# Fitting an antibody to a bacterial nucleotidyltransferase domain protein

The surface this antibody covers on its target, a bacterial nucleotidyltransferase domain protein, is mostly helical. It mixes charged side chains with a small hydrophobic patch and a histidine-bearing loop.

Target sequence: MAYNLPDRVIKEITVFAKENSIIKIVLFGSRARGDHTERSDVDLAVYGGDFDSFYWNIKENIHSLLSFDVVDMNSRVTEELKKEIERDGVVIYEKTR

Starting antibody variable domains: VH: QVQLQESGPGLVKPSETLSLTCTVSGFLDSGDYFHWVRQAPGKGLEWLGVIIVRGLALYNTPFTSRLTISVDTSKNQFSLKLSSVTAADTAVYYCARGELDTAEHWGQGTLVTVSS VL: EIVLTQSPDFQSVTPKEKVTITCRASQSVADELHWYQQKPDQSPKLLIKHATTLHSGIPSRFSGSGSGTDFTLTINSLEAEDAATYYCQQTDEIPFTFGQGTKLEIK

Antibody residues are labelled heavy or light and numbered sequentially along each chain. All structures and binding outcomes here are computed rather than measured, so they may be mistaken. Each mutant is built on, and compared with, the current lead, initially the starting design.

## 1. Leucine in place of heavy Arg54

Taken alone, this edit may well loosen predicted binding. Heavy Arg54, in the CDR-H2 loop, rests against target Asn61 and hydrogen-bonds to the backbone of Asn61 and Ile62. A leucine side chain cannot make such bonds, which may explain the loss, though the mutant's placement is uncertain.

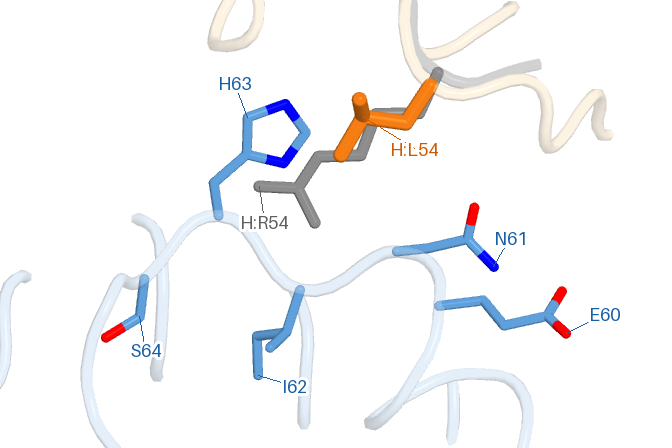
Leucine (orange) in place of heavy Arg54 (gray), with target residues Glu60 to Ser64 in blue. Dashes in these pictures mark polar contacts in a single prediction; some don't hold up in repeat predictions, and the text doesn't count them.

## 2. Glutamine in place of heavy Arg54

Carrying glutamine here, the antibody is predicted to bind more weakly than the current lead. No reliable pose emerges. Glutamine can donate hydrogen bonds, so arginine's advantage along the target backbone may lie in its reach or charge.

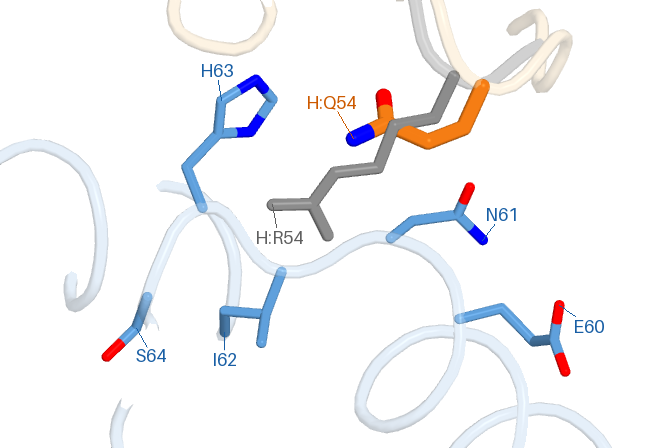
Glutamine in place of heavy Arg54, overlaid on the earlier pose beside target Glu60 to Ser64.

## 3. Tyrosine in place of heavy Arg54, tryptophan in place of light Glu32

Swap in both aromatics and modelled binding ends up weaker. Besides removing the arginine, this mutant gives up the CDR-L1 acid that forms a salt bridge with target Lys11. Either loss could matter, and where the new rings settle is unclear.

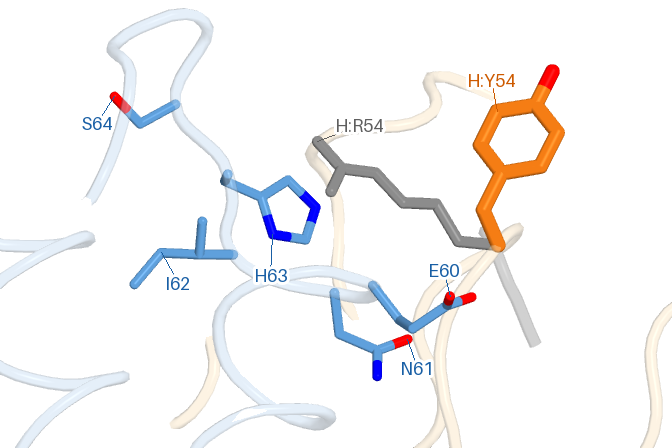
Tyrosine in place of heavy Arg54, overlaid on the earlier pose beside target Glu60 to Ser64.

## 4. Edits at heavy Gly31, light Glu32 and light Ile94

Taken together, threonine in place of heavy Gly31, arginine in place of light Glu32 and asparagine in place of light Ile94 may well weaken predicted binding. In the current lead, the glycine backbone hydrogen-bonds to target Arg8, the glutamate pairs with target Lys11, and the isoleucine leans on target Glu19. Arginine could repel that lysine, but the new contacts are unresolved and no edit is isolated.

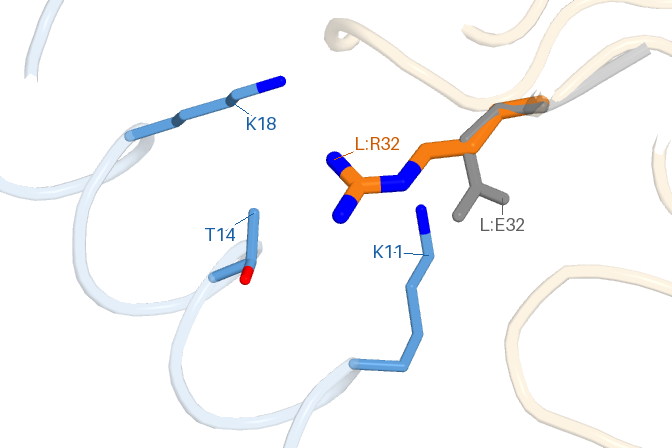
Arginine in place of light Glu32, overlaid on the earlier pose near target Lys11, Thr14 and Lys18.

## 5. Phenylalanine in place of heavy Leu58

Carrying phenylalanine, the antibody is predicted to bind more strongly than the current lead. Heavy Leu58, in CDR-H2, only grazes target Val15, whereas the ring lies against target Phe16 and Glu19. The larger side chain seems to cover the hydrophobic patch better, although heavy Leu100 loses its packing with target Lys11. This mutant becomes the current lead.

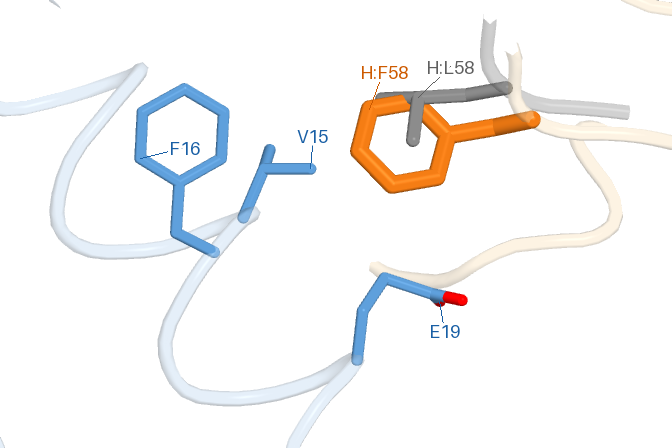
Phenylalanine in place of heavy Leu58, with target Val15, Phe16 and Glu19.

## 6. Aspartate in place of both heavy Ser30 and light Glu32

Swap in these aspartates and predicted binding stays about level. Heavy position 30 keeps its hydrogen bond to target His63, made through the backbone. The shorter light Asp32 gives up packing against target Lys11 but retains the salt bridge, suggesting that charge matters more than length there. Neither edit is kept.

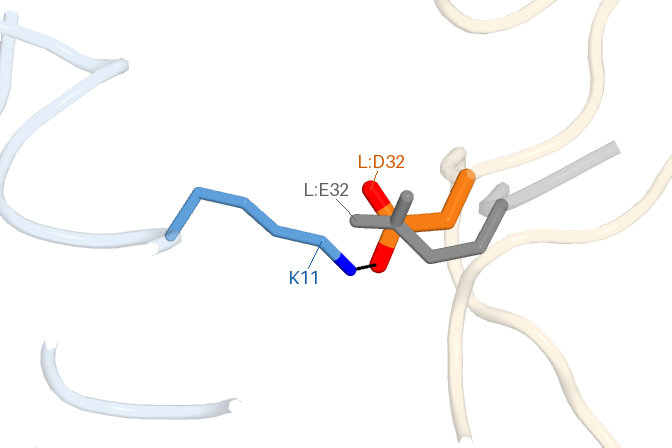
Aspartate in place of light Glu32, with target Lys11.

## 7. Methionine in place of light Ile94

On its own, methionine may well reduce modelled affinity. Light Ile94, in CDR-L3, sits against target Glu19, while its replacement cannot be placed with confidence. Both are hydrophobic, so isoleucine's compact, branched shape may be what suits this spot.

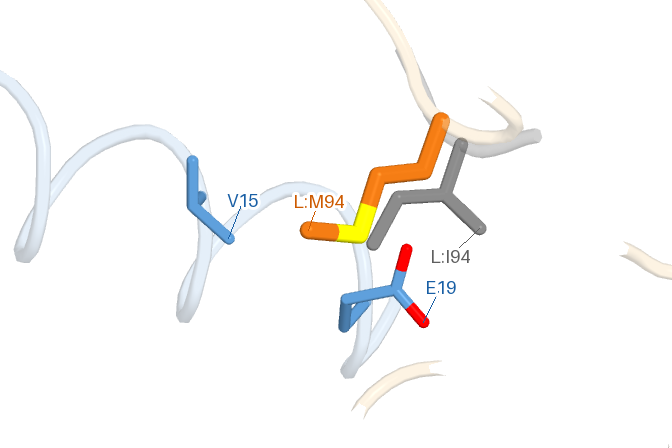
Methionine in place of light Ile94, with target Val15 and Glu19.

## 8. Edits at heavy Asp32, Tyr33 and Phe58

With glutamate in place of heavy Asp32, tryptophan in place of heavy Tyr33 and isoleucine in place of heavy Phe58, the antibody is expected to bind far more weakly. The aspartate only brushes target His63, but the tyrosine packs against and hydrogen-bonds to target Glu12 and His63. Losing its hydroxyl, or the phenylalanine ring beside target Phe16, could be costly, though no dependable structure shows which.

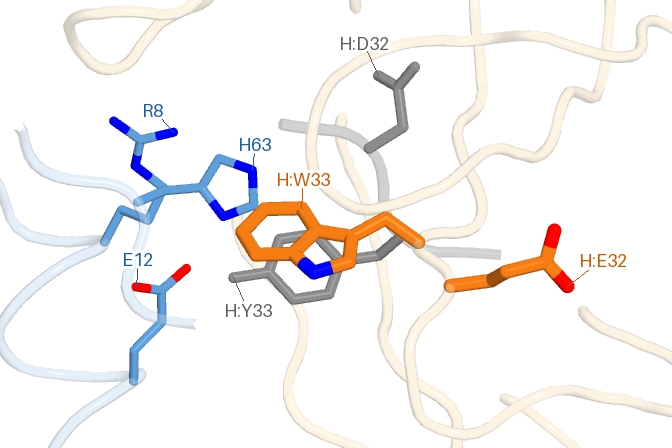
Tryptophan in place of heavy Tyr33 and glutamate in place of heavy Asp32, with target Arg8, Glu12 and His63.

## 9. Arginine in place of light Ile94

Swap in arginine and computed binding ends up far weaker. A salt bridge with target Glu19 looks plausible on paper, but no trustworthy pose supports one. A long, charged side chain may simply fit poorly where isoleucine packs.

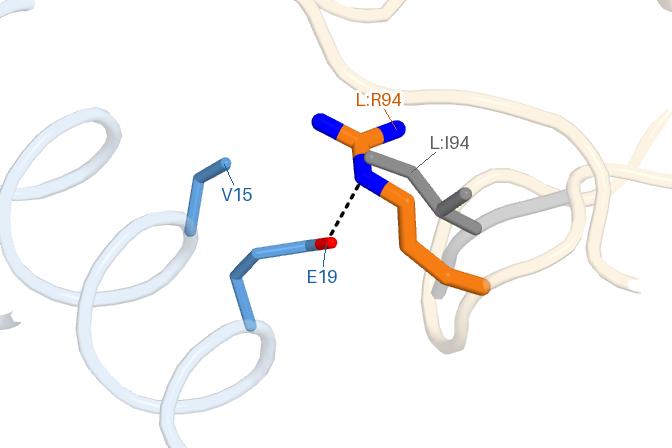
Arginine in place of light Ile94, with target Val15 and Glu19.

## 10. Arginine in place of heavy Tyr33

Taken alone, this edit may well cause a large drop in predicted affinity. The new geometry is uncertain, but positive charge appears to be no substitute for this CDR-H1 tyrosine's ring and hydroxyl against target Glu12 and His63. That reading also fits mutant 8.

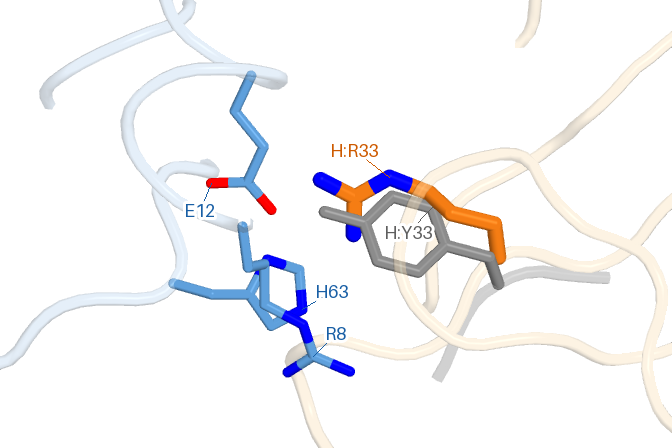
Arginine in place of heavy Tyr33, overlaid on the earlier pose near target Arg8, Glu12 and His63.

## 11. Serine in place of heavy Leu56, tyrosine in place of light Ile94

Carrying this pair, the antibody is predicted to bind much more weakly. Heavy Leu56 covers target Phe16 and Asn61, and small, polar serine offers little surface for that job. Tyrosine meanwhile adds bulk near target Glu19. The complex is poorly defined, and either edit could be responsible.

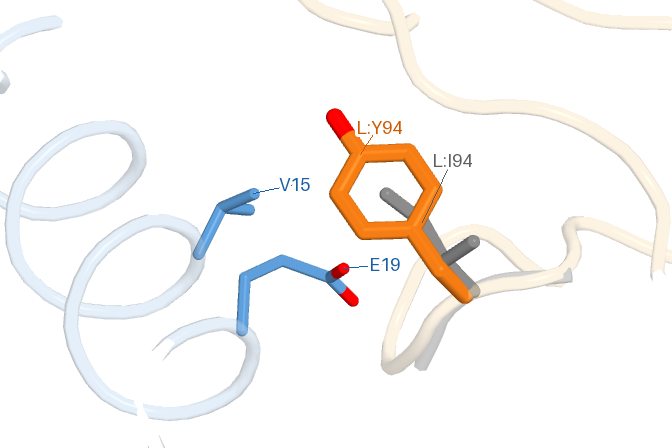
Tyrosine in place of light Ile94, overlaid on the earlier pose near target Val15 and Glu19.

## 12. Edits at heavy Ile52, heavy Leu56 and light Asp92

Put leucine in place of heavy Ile52, valine in place of heavy Leu56 and tyrosine in place of light Asp92, and modelled binding ends up far weaker. The heavy edits reshape side chains lying against target Asn61, while the light edit removes the charge paired with target Lys18. No convincing pose emerges, and the effects cannot be separated.

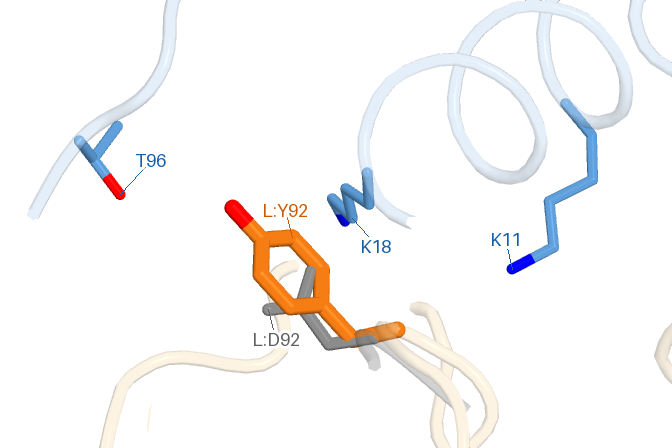
Tyrosine in place of light Asp92, with target Lys11, Lys18 and Thr96.

## 13. Edits at heavy Ile52, Leu100 and Thr102

Together, asparagine in place of heavy Ile52 and isoleucine in place of both heavy Leu100 and Thr102 may well tighten predicted binding. Heavy Asn52 trades packing against target Asn61 for a hydrogen bond, a natural match between amides. In CDR-H3, heavy Ile100 reaches target Lys11 as well as Glu12 and Val15, while position 102 still makes no lasting contact. Heavy Tyr33 stops packing against target His63. No edit can take sole credit, and all three enter the current lead.

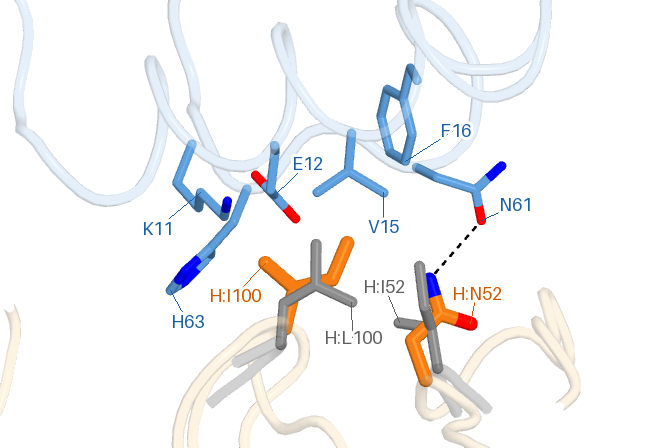
Isoleucine in place of heavy Leu100 and asparagine in place of heavy Ile52, with target residues including Lys11, Glu12, Val15 and Asn61.

## 14. Aspartate in place of heavy Gly31

Carrying aspartate, the antibody is expected to bind much like the current lead. The glycine now only skims target His63, whereas aspartate packs against target Arg8 and His63, forming a salt bridge and a hydrogen bond respectively. Heavy Ser30 also engages that histidine. These extra contacts do not explain the flat result, though the cost of stripping water from charged groups might offset them. The edit is dropped.

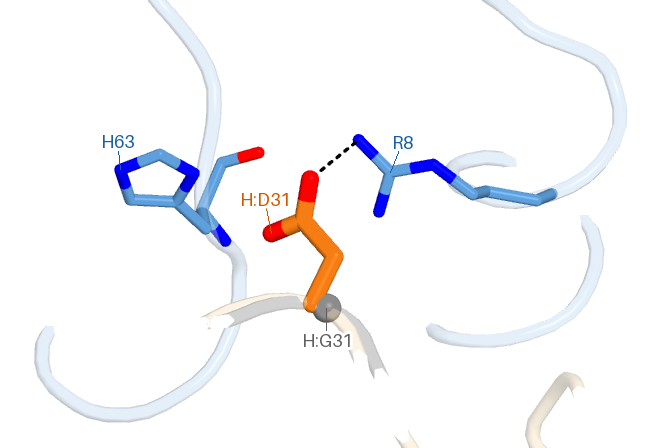
Aspartate in place of heavy Gly31, with target Arg8 and His63.

## 15. Tyrosine in place of light Ile94

Swap in tyrosine by itself and predicted binding ends up far weaker. Unlike mutant 11, this isolates the edit. Its position remains doubtful, but the ring may be too bulky for isoleucine's seat beside target Glu19.

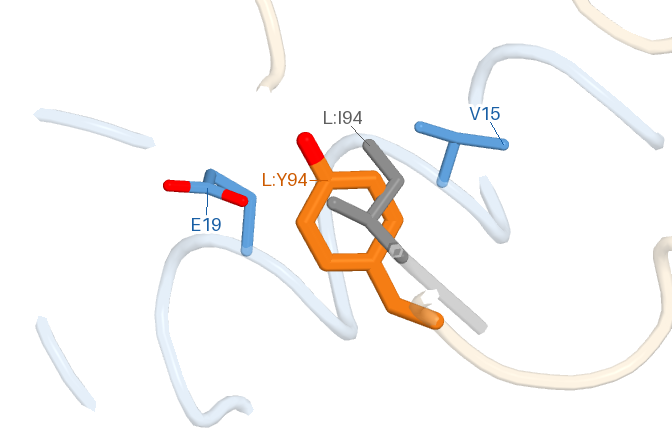
Tyrosine in place of light Ile94, with target Val15 and Glu19.

## 16. Aspartate in place of heavy Ser30, isoleucine in place of heavy Gly31

As a pair, these edits may well raise modelled affinity. Both old residues only brush target His63. Heavy Ile31 now nestles against target Arg8 and His63, while heavy Asp30 has no persistent contact. Elsewhere, light Asp92 and Glu93 gain salt bridges to target Arg97. Isoleucine plausibly suits the arginine's hydrocarbon stem and the histidine ring, but it is not tested alone. Both edits join the current lead.

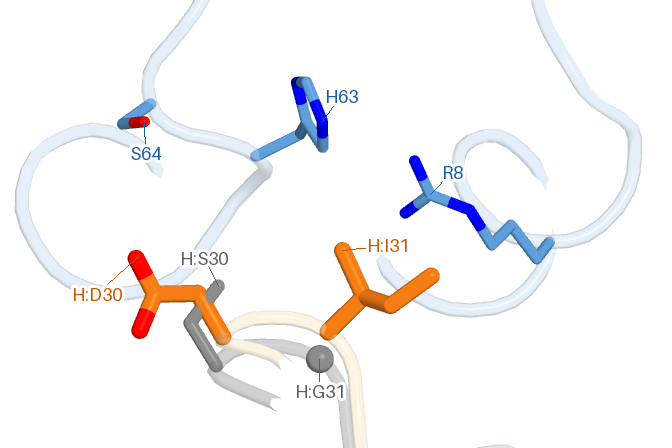
Isoleucine in place of heavy Gly31 and aspartate in place of heavy Ser30, with target Arg8, His63 and Ser64.

## 17. Leucine in place of heavy Ile100, aspartate in place of light Ser28

Carrying these edits, the antibody is predicted to bind more weakly. Leucine still meets target Glu12 and Val15 but misses Lys11, and light Asp28 loses serine's faint touch on target Arg97. Light Gln27 and Asp92 also lose their packing and salt bridge with that arginine, and heavy Phe58 its packing with target Val15. Either edit could contribute, and neither is kept.

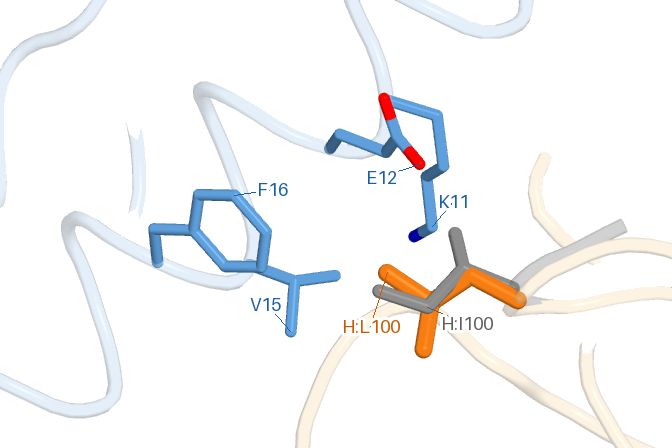
Leucine in place of heavy Ile100, with target Lys11, Glu12, Val15 and Phe16.

## What this target wants

The best design is mutant 16: VH: QVQLQESGPGLVKPSETLSLTCTVSGFLDDIDYFHWVRQAPGKGLEWLGVINVRGLAFYNTPFTSRLTISVDTSKNQFSLKLSSVTAADTAVYYCARGEIDIAEHWGQGTLVTVSS VL: EIVLTQSPDFQSVTPKEKVTITCRASQSVADELHWYQQKPDQSPKLLIKHATTLHSGIPSRFSGSGSGTDFTLTINSLEAEDAATYYCQQTDEIPFTFGQGTKLEIK

It carries heavy Asp30, Ile31, Asn52, Phe58, Ile100 and Ile102. It is predicted to bind far better than the starting design, with moderate confidence in the modelled interface.

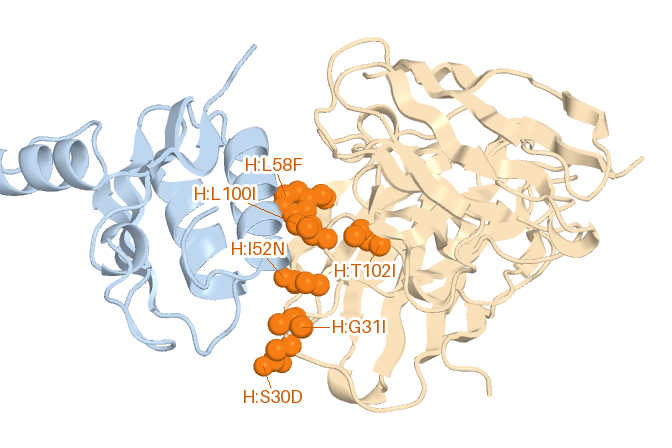
The final complex, with the target pale blue, the antibody pale orange and the changed side chains as orange spheres.

The predictions favor hydrophobic cover over target Val15, Phe16 and their neighbours, supplied by heavy Leu56, Phe58 and Ile100. The ring at heavy 58 is the only gain traced to a single edit. Heavy Ile100, Ile31 against target Arg8 and His63, and Asn52 bonded to target Asn61 are supported only in combinations.

They also favor keeping heavy Tyr33 on target Glu12, heavy Arg54 within reach of the target backbone near Glu60, and compact light Ile94 beside target Glu19, since every replacement tried at these positions belongs to a mutant with weaker predicted binding. Acids at light 32, 92 and 93 appear to complement target Lys11, Lys18 and Arg97. Avoid removing those charges, and avoid trading a well-packed side chain for arginine merely because a target glutamate lies nearby.